# Editing an antibody interface against Hsp15

The target was the ribosome-associated heat shock protein Hsp15 from Sphingorhabdus, and the binder was an antibody Fv. All structures and outcomes here were computed rather than measured.

Target sequence: MRIDKLLFFLRLAKSRSLALSWAEAGHIRLNGRRIEKGSAAVRIGDIITMPLGDAVLTLKLLSVPVRRGPASEAQLFYQRID

Starting design: VH: EVQLVESGGGLVQPGGSLRLSCAASEISLDDYLMRWVRQAPGKGLEWVSDIYPGGLTNYADSVKGRFSISRDNSKNTMYLQMSDLRAEDTAVYYCARITSSGGRRDMVWGQGTTVTVSS VL: DIQMTQSPASLSASVGDRVTISCQASQDVDKYLNWYQHKPGRAPKLLIFDATRLQTGVPSRFSGSGSGTHFTLTISSLQPEDIATYYCLQLYITPRTFGGGTKVEIK

Structure prediction before any mutation:
Amino acid sequence: MRIDKLLFFLRLAKSRSLALSWAEAGHIRLNGRRIEKGSAAVRIGDIITMPLGDAVLTLKLLSVPVRRGPASEAQLFYQRID
Amino acid sequence: EVQLVESGGGLVQPGGSLRLSCAASEISLDDYLMRWVRQAPGKGLEWVSDIYPGGLTNYADSVKGRFSISRDNSKNTMYLQMSDLRAEDTAVYYCARITSSGGRRDMVWGQGTTVTVSS
Amino acid sequence: DIQMTQSPASLSASVGDRVTISCQASQDVDKYLNWYQHKPGRAPKLLIFDATRLQTGVPSRFSGSGSGTHFTLTISSLQPEDIATYYCLQLYITPRTFGGGTKVEIK
């Protein structure tokens, strides 16, 4: 699944175009590597690191969402990495 | 002017519960990172909890399992539900809203509400 | 957890003096460091974000520098209204951690 679509479905970005802009600006790391394209492929088990608000978050993808559902559903698809 | 107002502080016995509220007067909370920060008497600032767009939450180790941050967007209010309160939770609690837009940081703070945990 | 060590714990300076406060992180926090001013009875105030960027409405006498593990806040010409405690906060790794604070007083 594309990272820009994933972040939109997970409700971590309020639009797909915003998520795309984060990726193109180099704000997102996937498994420790900086990505520069919203089309970067994301798979179950991947580690995503990104700034959100003023702080950095690190997440592990547990399953791939098929829609932008409510927040309670979205949170089931990933795990925070502390 | 945009304001955040904390309420719900007070005196509570150890092991008790309290819910803090952070109400916004002129801002929407649903698209923002919201934060609780506290300061115990004679101590420095301590981060307590964040809630992100999409509902993801983070907590300080000292409050994990006892505190729960939440947001009711229909009421423009963020909450901190505190359970199993301890003397070390005695502090002034501040709420904040954080946004990052156009290379600028817009940040709004409340004036604080006091929680005292004492037997 | 990342420990944030501020120095000095307190200082006393004259109006017009240059004041420098340091903040040392136990691990690399990249640029994800903020500086706050806190006065008794008031909410904390953001001064500097992303280590070096001045917040809107903050006087230009405040500046931040550094990245990685060593950061400084500088007040180029101390004013009476700058009496406060100053805190750094790292936002790179959970839990988010403040430094211990630096209390600034006027002689």
């Amino acid at each position: 699944m594309r990272i820009d679509k994933l972040l939109f479905f997970l409700r971590l970005a309020k639009s797909r175009s915003l998520a795309l802009s984060w990726a193109e600006a180099g704000h997102i790391r996937l498994n420790g590597r900086r990505i520069e394209k919203g089309s970067a492929a994301v798979r179950i088990g991947d580690i995503i690191t990104m700034p959100l608000g003023d702080a950095v978050l690190t997440l592990k993808l547990l399953s791939v969402p098929v829609r932008r559902g409510p927040a309670s559903e979205a949170q089931l698809f990933y795990q925070r990495i502390d | 002017e945009v304001q955040l107002v904390e309420s719900g502080g007070g005196l509570v016995q150890p092991g008790g519960s309290l819910r803090l509220s952070c109400a916004a007067s002129e801002i929407s909370l649903d698209d923002y990172l919201m934060r609780w920060v506290r300061q115990a008497p004679g101590k420095g600032l301590e981060w307590v909890s964040d809630i992100y767009p999409g509902g993801l939450t983070n907590y300080a180790d000292s409050v994990k399992g006892r505190f729960s941050i939440s947001r009711d967007n229909s009421k423009n209010t963020m909450y901190l539900q505190m359970s199993d309160l301890r003397a070390e939770d005695t502090a002034v609690y501040y709420c904040a809203r954080i946004t990052s837009s156009g290379g600028r940081r817009d940040m709004v703070w409340g004036q604080g509400t006091t929680v005292t945990v004492s037997s | 957890d990342i420990q944030m060590t501020q120095s000095p714990a307190s200082l006393s300076a004259s109006v017009g003096d240059r004041v420098t406060i340091s903040c040392q992180a136990s691990q690399d926090v990249d640029k994800y460091l903020n500086w706050y001013q806190h006065k008794p009875g008031r909410a904390p105030k953001l001064l500097i974000f992303d280590a070096t960027r001045l917040q809107t409405g903050v006087p230009s006498r405040f500046s931040g520098s550094g990245s990685g593990t060593h950061f400084t806040l500088t007040i180029s010409s101390l004013q009476p209204e700058d009496i406060a405690t100053y805190y750094c906060l790292q936002l790179y790794i959970t839990p988010r951690t403040f430094g211990g604070g630096t209390k600034v007083e006027i002689k």

Numbering runs sequentially along each chain. The starting design sat over a target turn, Gly53 and Asp54, and the strands flanking it. Heavy-chain Arg35 formed a salt bridge with target Asp54, while CDR-H2 lay across target Leu52, Leu57, Tyr78 and Arg80. Light-chain CDR-L1 and CDR-L3 gathered around target Val56. Each mutant was made from, and compared with, the best design so far, called the reference.

## 1. Heavy-chain Y52M, N58Y and R105Y

With Y52M, N58Y and R105Y installed, the binder was predicted to be far inferior. Heavy-chain Tyr52 had packed against target Leu52 and Leu57, Asn58 had hydrogen-bonded to target Arg80, and Arg105 had rested on target Asp54. The mutant could not be placed reliably, leaving its contacts unknown. Losing an aromatic ring, an amide or a positive charge could each have mattered.

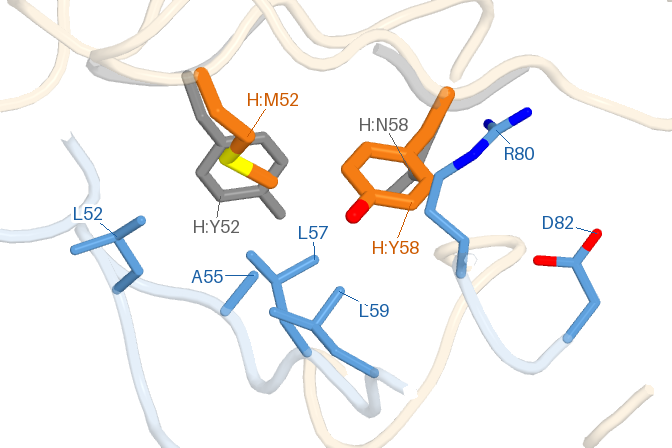
Heavy-chain Y52M and N58Y overlaid on the reference pose near target Leu52, Leu57 and Arg80, with old side chains gray, new ones orange and target residues blue. Here and below, any dashes link polar atoms that lie close in one sampled model; the text counts only contacts that most of the models share.

## 2. Light-chain Y92N

The predicted consequence of Y92N was weaker binding. Light-chain Tyr92, in CDR-L3, had packed against target Val56. The mutant adopted a different pose, in which Asn92 only grazed target Lys14, Leu18 and Trp22. A small polar amide covers a valine poorly, which may have mattered in this background.

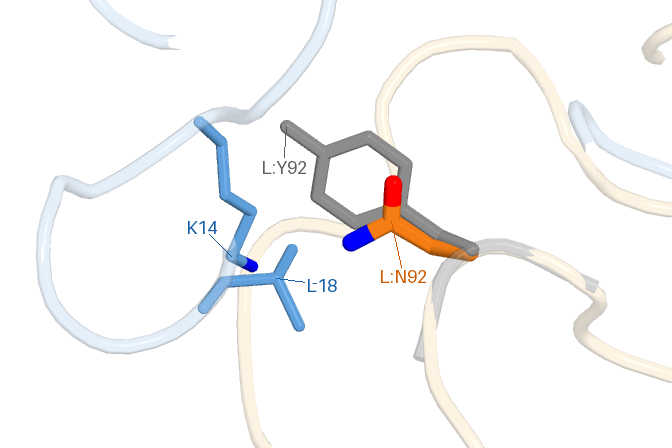
Light-chain Y92N near target Lys14 and Leu18, with the old binder overlaid on the new pose.

## 3. Heavy-chain L33R and G54N

In the computational screen, L33R and G54N were predicted to weaken binding greatly. Heavy-chain Leu33 had covered target Gly53, and the backbone of heavy-chain Gly54 had hydrogen-bonded to target Arg11 and Gln75. No dependable pose emerged. Either a long charged side chain over the turn or a side chain replacing glycine could have caused crowding.

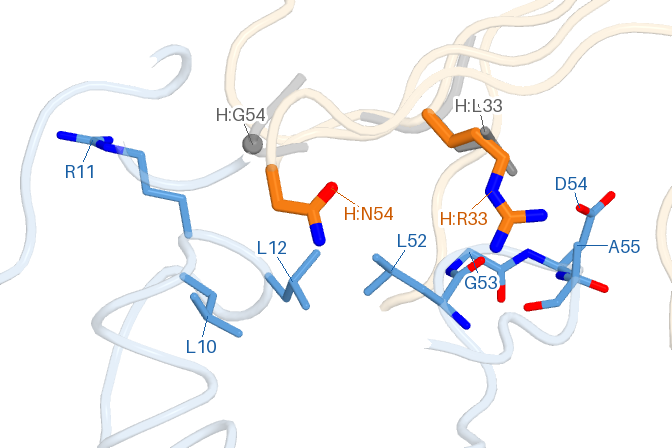
Heavy-chain L33R and G54N overlaid on the reference pose near target Arg11, Gly53 and Asp54.

## 4. Heavy-chain T57R and S100T, light-chain R96Y

Carrying T57R, S100T and R96Y, the binder was expected to be much poorer, and its placement was uncertain. The backbone of heavy-chain Thr57 had bonded to target Arg80, while heavy-chain Ser100 had only brushed target Gly53. Light-chain Arg96 had hydrogen-bonded to the backbone of target Val56. Losing that donor and bringing another arginine toward Arg80 were both plausible costs.

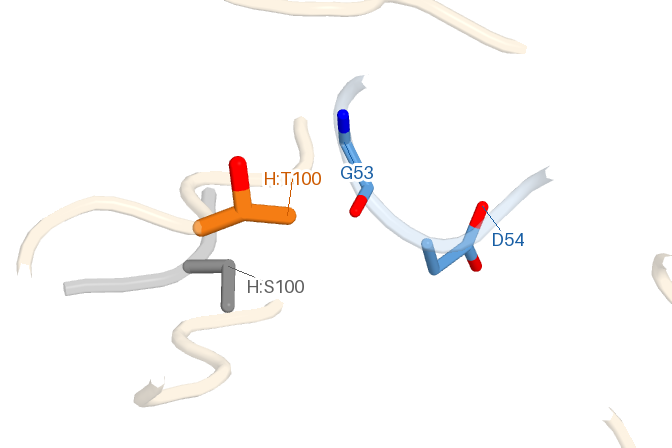
Heavy-chain S100T overlaid on the reference pose near target Gly53 and Asp54.

## 5. Heavy-chain P53I and R105S, light-chain L91H

For P53I, R105S and L91H, the computed result was a large loss of binding, with no trustworthy pose. Heavy-chain Pro53 had skimmed target Arg11, Leu12 and Leu52, and heavy-chain Arg105 had lain against target Asp54. Light-chain Leu91 had packed on target Asp54 and Ala55 and shared a backbone hydrogen bond with Val56. Two edits thus altered the surroundings of Asp54, while the third may have reshaped CDR-H2.

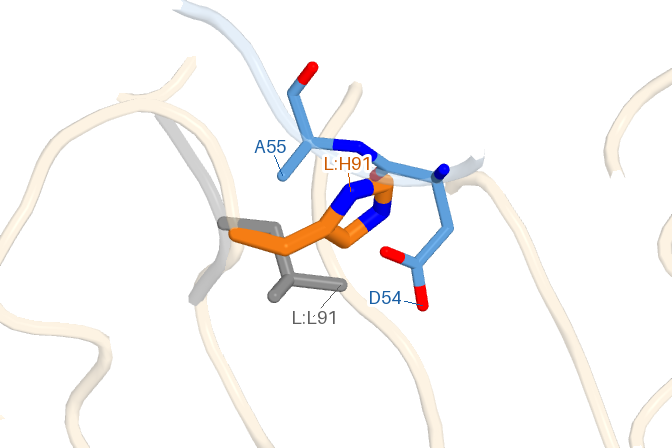
Light-chain L91H overlaid on the reference pose near target Asp54 and Ala55.

## 6. Light-chain Y32F and L91K

Y32F and L91K were together predicted to weaken binding. Light-chain Tyr32, in CDR-L1, had packed against target Val56, with light-chain Leu91 over the adjoining turn. Phenylalanine removes only a hydroxyl, whereas lysine replaces a branched hydrophobe with a flexible, charged chain. Without a settled pose, neither edit could be singled out.

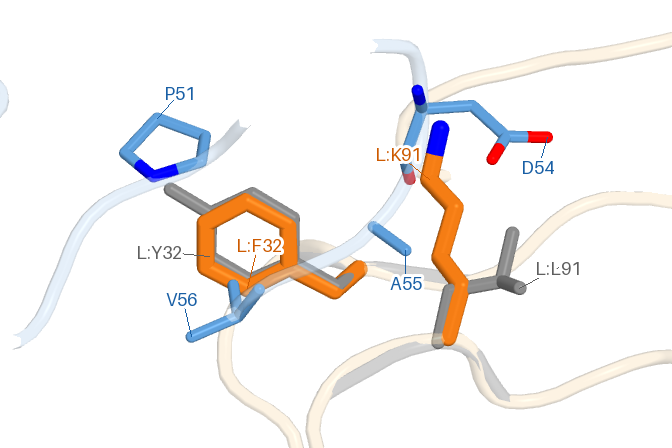
Light-chain L91K and Y32F overlaid on the reference pose near target Asp54, Ala55 and Val56.

## 7. Heavy-chain D31F, L56P and S100R

With D31F, L56P and S100R in place, the modelled binder was far inferior and could not be positioned reliably. Heavy-chain Asp31 and Ser100 had lightly touched target Lys14 and Gly53, respectively. Heavy-chain Leu56 had packed against target Leu57, Tyr78 and Arg80. Proline reaches less far and constrains the backbone, so it may have spoiled that packing, though the two bulky additions could also have contributed.

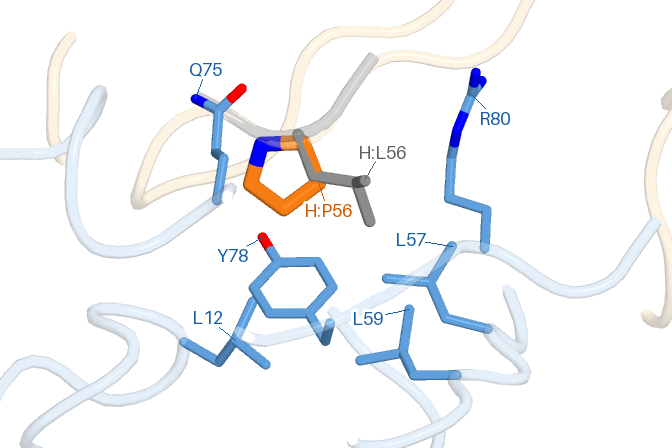
Heavy-chain L56P overlaid on the reference pose near target Leu57, Tyr78 and Arg80.

## 8. Heavy-chain L56Y, light-chain Y32R and Y92L

The expected consequence of L56Y, Y32R and Y92L was much weaker binding. The light-chain edits removed both tyrosine rings from target Val56, while heavy-chain Leu56 gave way to a larger ring where it had met target Leu57, Tyr78 and Arg80. The pose was unresolved, so lost packing and crowding both remained possible explanations.

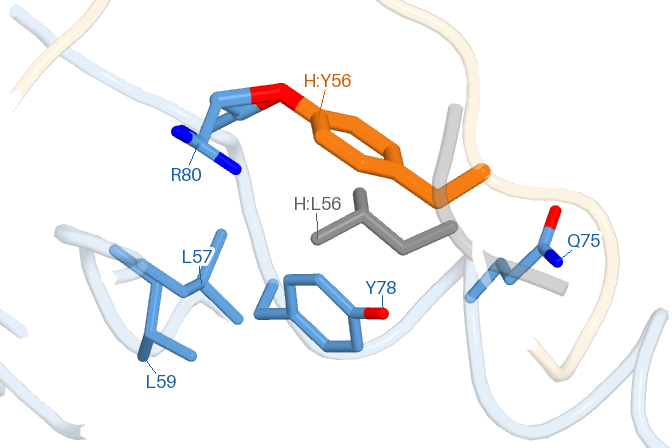
Heavy-chain L56Y near target Leu57, Leu59, Tyr78 and Arg80.

## 9. Heavy-chain Y52H and G55V

In the screen, Y52H and G55V were predicted to weaken binding sharply, and no convincing pose was found. Histidine offers target Leu52 and Leu57 a smaller, more polar ring than heavy-chain Tyr52 had. Heavy-chain Gly55 had only grazed target Gln75, but a branched valine may have strained the CDR-H2 turn.

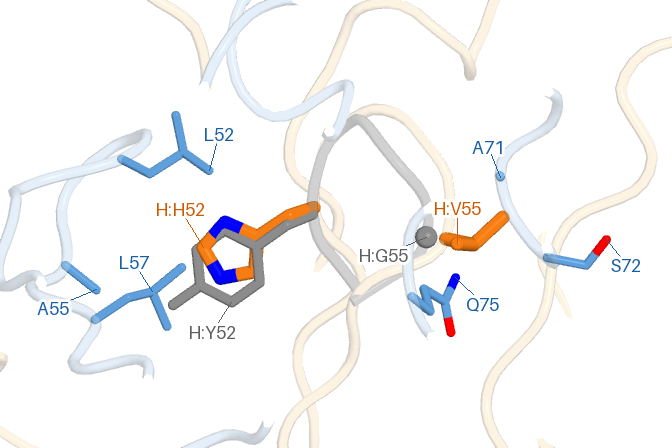
Heavy-chain Y52H and G55V overlaid on the reference pose near target Leu52, Leu57 and Gln75.

## 10. Light-chain Y92K

With Y92K installed, the binder was predicted to be much poorer. Light-chain Tyr92 had rested on target Val56, whereas the lysine mutant had no reliable placement. Lysine fared worse than asparagine had, suggesting that its length or charge added a cost beyond removal of the ring.

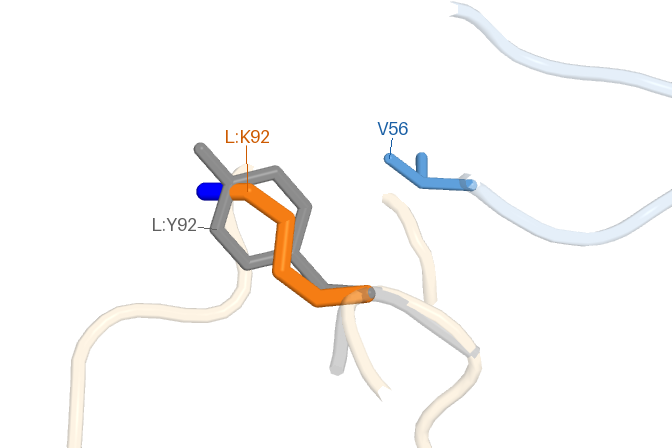
Light-chain Y92K overlaid on the reference pose near target Val56.

## 11. Heavy-chain D31Q

The computed effect of D31Q was weakened binding. Heavy-chain Asp31, in CDR-H1, had lightly touched target Lys14, but Gln31 made no consistent contact. The pose shifted, and heavy-chain Gly54 lost its backbone hydrogen bond to target Gln75. A negative charge near the lysine may have helped orient the binder.

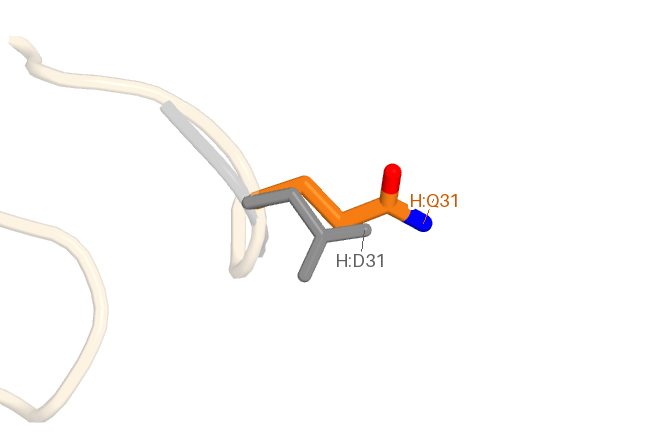
Heavy-chain D31Q with the old binder overlaid on the new pose, and no target residue close enough to be drawn.

## 12. Heavy-chain L56I and S100D

L56I and S100D were predicted to strengthen binding greatly, and both were carried into a new reference. Heavy-chain Ile56 kept leucine's contacts with target Leu57, Tyr78 and Arg80 and added Leu59. Heavy-chain Asp100, like the serine before it, just brushed target Gly53. Elsewhere, heavy-chain Tyr52 gained packing on target Ala55, and light-chain Asn34 gained a hydrogen bond to target Asp54.

Isoleucine branches closer to the backbone than leucine and may have fitted these strands better. Neither edit was tested alone, however, so the gain belonged to the pair.

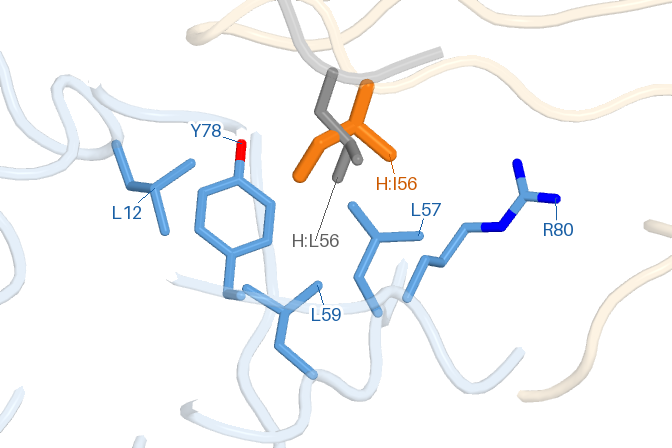
Heavy-chain L56I near target Leu57, Leu59, Tyr78 and Arg80.

## 13. Heavy-chain G54A, light-chain T94R

Bearing G54A and T94R, the binder was expected to be far inferior, with no dependable pose. Heavy-chain Gly54 had made backbone hydrogen bonds to target Arg11 and Gln75, while light-chain Thr94 had only skimmed target Asp82. Even a methyl group might have disturbed the glycine's close approach, although the new arginine could also have been responsible.

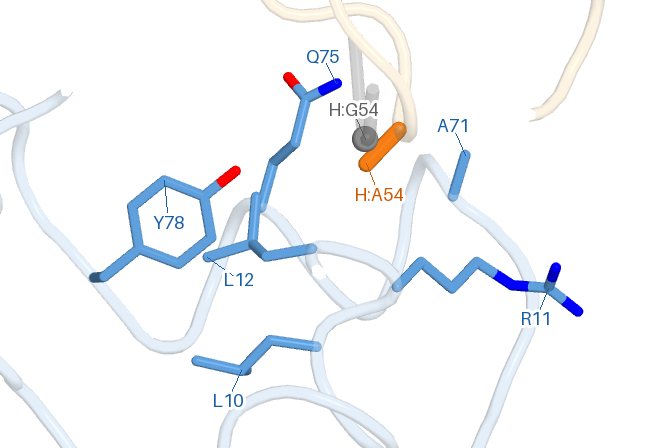
Heavy-chain G54A near target Arg11, Leu12 and Gln75.

## 14. Light-chain D30R

The predicted consequence of D30R was weaker binding. Light-chain Asp30, in CDR-L1, had grazed target Arg34, and its replacement put a positive charge close to target Arg29. Repulsion was a plausible cost in this background, though proximity alone did not establish it.

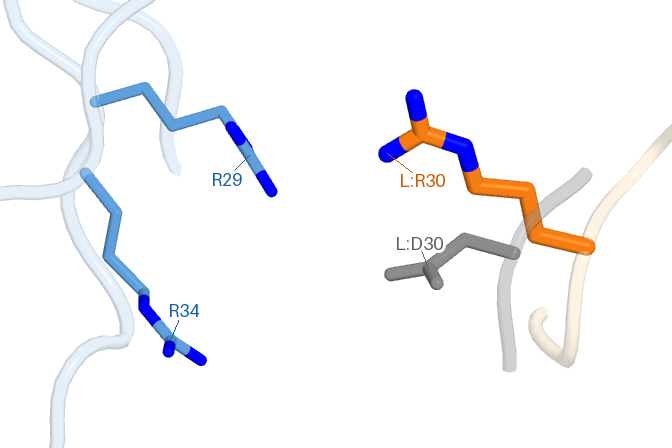
Light-chain D30R near target Arg29 and Arg34.

## 15. Heavy-chain M107Y

In the computational screen, M107Y was predicted to strengthen binding, and this mutant became the reference. Heavy-chain Met107, in CDR-H3, had made only glancing contact with target Asp54. Tyr107 both packed against it and formed a hydrogen bond. Unlike methionine, tyrosine can donate a hydrogen bond to a carboxylate through its side chain, which probably explained the benefit of this single edit.

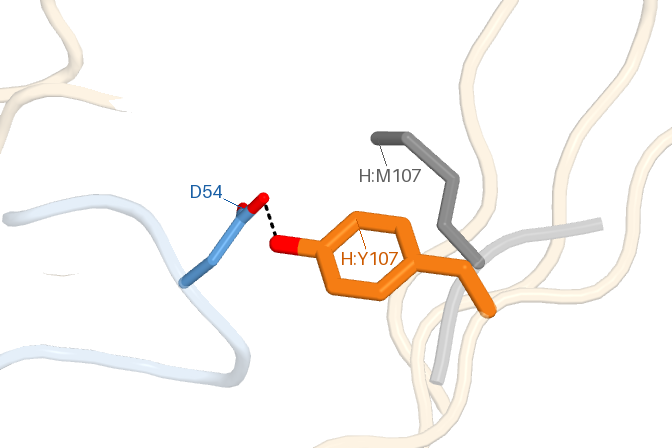
Heavy-chain M107Y beside target Asp54.

## 16. Heavy-chain S101M, light-chain D30R and Y92N

With S101M, D30R and Y92N installed, the binder was predicted to be superior, and all three entered the reference. Heavy-chain position 101 made no consistent target contact before or after. Light-chain Asp30 had made none in the preceding reference, and Arg30 again lay near target Arg29. Light-chain Asn92 only grazed target Val56, where tyrosine had packed, and heavy-chain Ile98 lost its packing on target Gly53.

These contacts did not explain the gain. Both light-chain edits had been unfavorable alone in earlier references, so their effects seemed to depend on context, and S101M was never isolated.

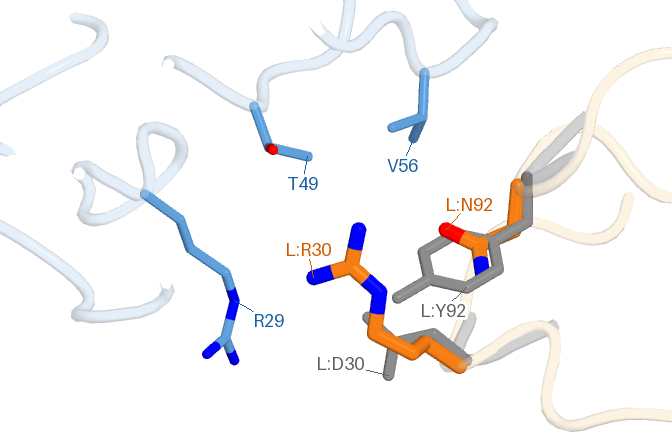
Light-chain D30R and Y92N near target Arg29, Thr49 and Val56.

## 17. Heavy-chain L33K, Y52R and N58T

For L33K, Y52R and N58T, the computed outcome was much weaker binding and an uncertain pose. Heavy-chain Leu33 had covered target Gly53, and Tyr52 had packed on target Leu52, Ala55 and Leu57. Heavy-chain Asn58 by now only brushed target Leu57 and Arg80. Two positive charges probably suited this largely nonpolar surface poorly, though the edits were not separated.

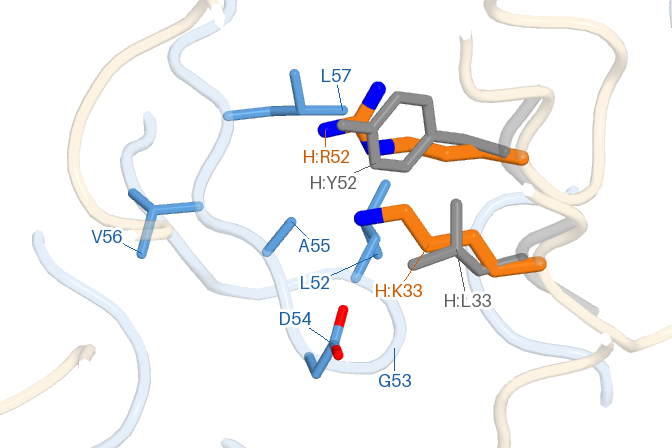
Heavy-chain Y52R and L33K overlaid on the reference pose near target Leu52, Gly53, Ala55 and Leu57.

## 18. Heavy-chain I98L, light-chain N34R

I98L and N34R were predicted to weaken binding severely, leaving no reliable pose. Heavy-chain Ile98 had packed on target Asp54, and light-chain Asn34 had hydrogen-bonded to it. Arginine complements aspartate in charge, but this site was already well surrounded, and either the longer side chain or leucine's different branching may have fitted badly.

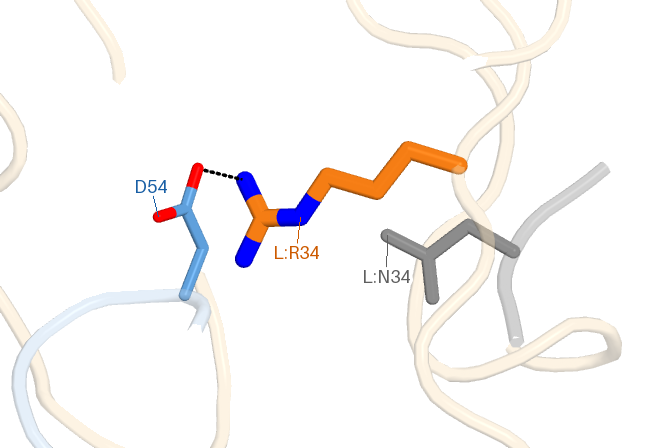
Light-chain N34R beside target Asp54.

## The resulting design and the target's preferences

The best design was mutant 16, which had a confidently modelled interface and was predicted to bind far better than the starting design. It carried heavy-chain L56I, S100D, S101M and M107Y, with light-chain D30R and Y92N.

Final design: VH: EVQLVESGGGLVQPGGSLRLSCAASEISLDDYLMRWVRQAPGKGLEWVSDIYPGGITNYADSVKGRFSISRDNSKNTMYLQMSDLRAEDTAVYYCARITDMGGRRDYVWGQGTTVTVSS VL: DIQMTQSPASLSASVGDRVTISCQASQDVRKYLNWYQHKPGRAPKLLIFDATRLQTGVPSRFSGSGSGTHFTLTISSLQPEDIATYYCLQLNITPRTFGGGTKVEIK

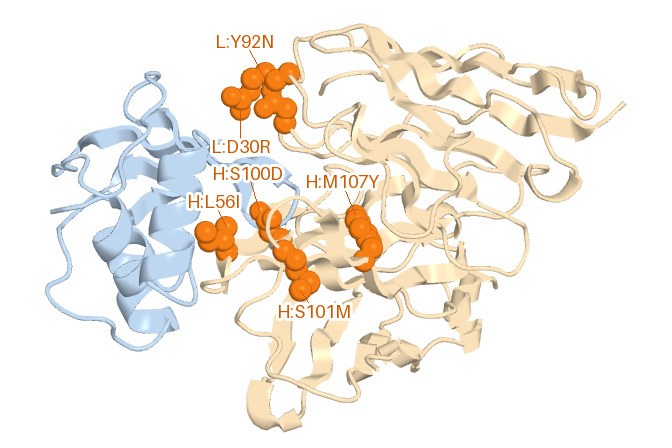
The whole final complex, with the target pale blue, the binder pale orange and side chains that differ from the start as orange spheres.

The predictions favored surrounding target Asp54 with well-fitted partners: heavy-chain Arg35 for a salt bridge, heavy-chain Tyr107 and light-chain Asn34 for hydrogen bonds, and heavy-chain Ile98 and Arg105 and light-chain Leu91 for packing.

On the neighboring target surface, they favored hydrophobic side chains, with heavy-chain Leu33 over Gly53, aromatic Tyr52 over Leu52, Ala55 and Leu57, and branched Ile56 against Leu57, Leu59, Tyr78 and Arg80. Light-chain Tyr32 covered target Pro51 and Val56. Hydrogen bonds involving backbone atoms completed the interface, linking heavy-chain Gly54 to target Arg11 and Gln75, heavy-chain Thr57 to target Arg80, and light-chain Leu91 and Arg96 to target Val56. At the edge, acidic heavy-chain Asp31 was preferred to glutamine near target Lys14.

The predictions argued against lysine at light-chain position 92, while asparagine there and arginine at light-chain position 30 depended on context. More tentatively, because the evidence came from combined edits, they favored avoiding replacement of the CDR-H2 glycines, new charges on the nonpolar contacts, and proline or a large ring at heavy-chain position 56.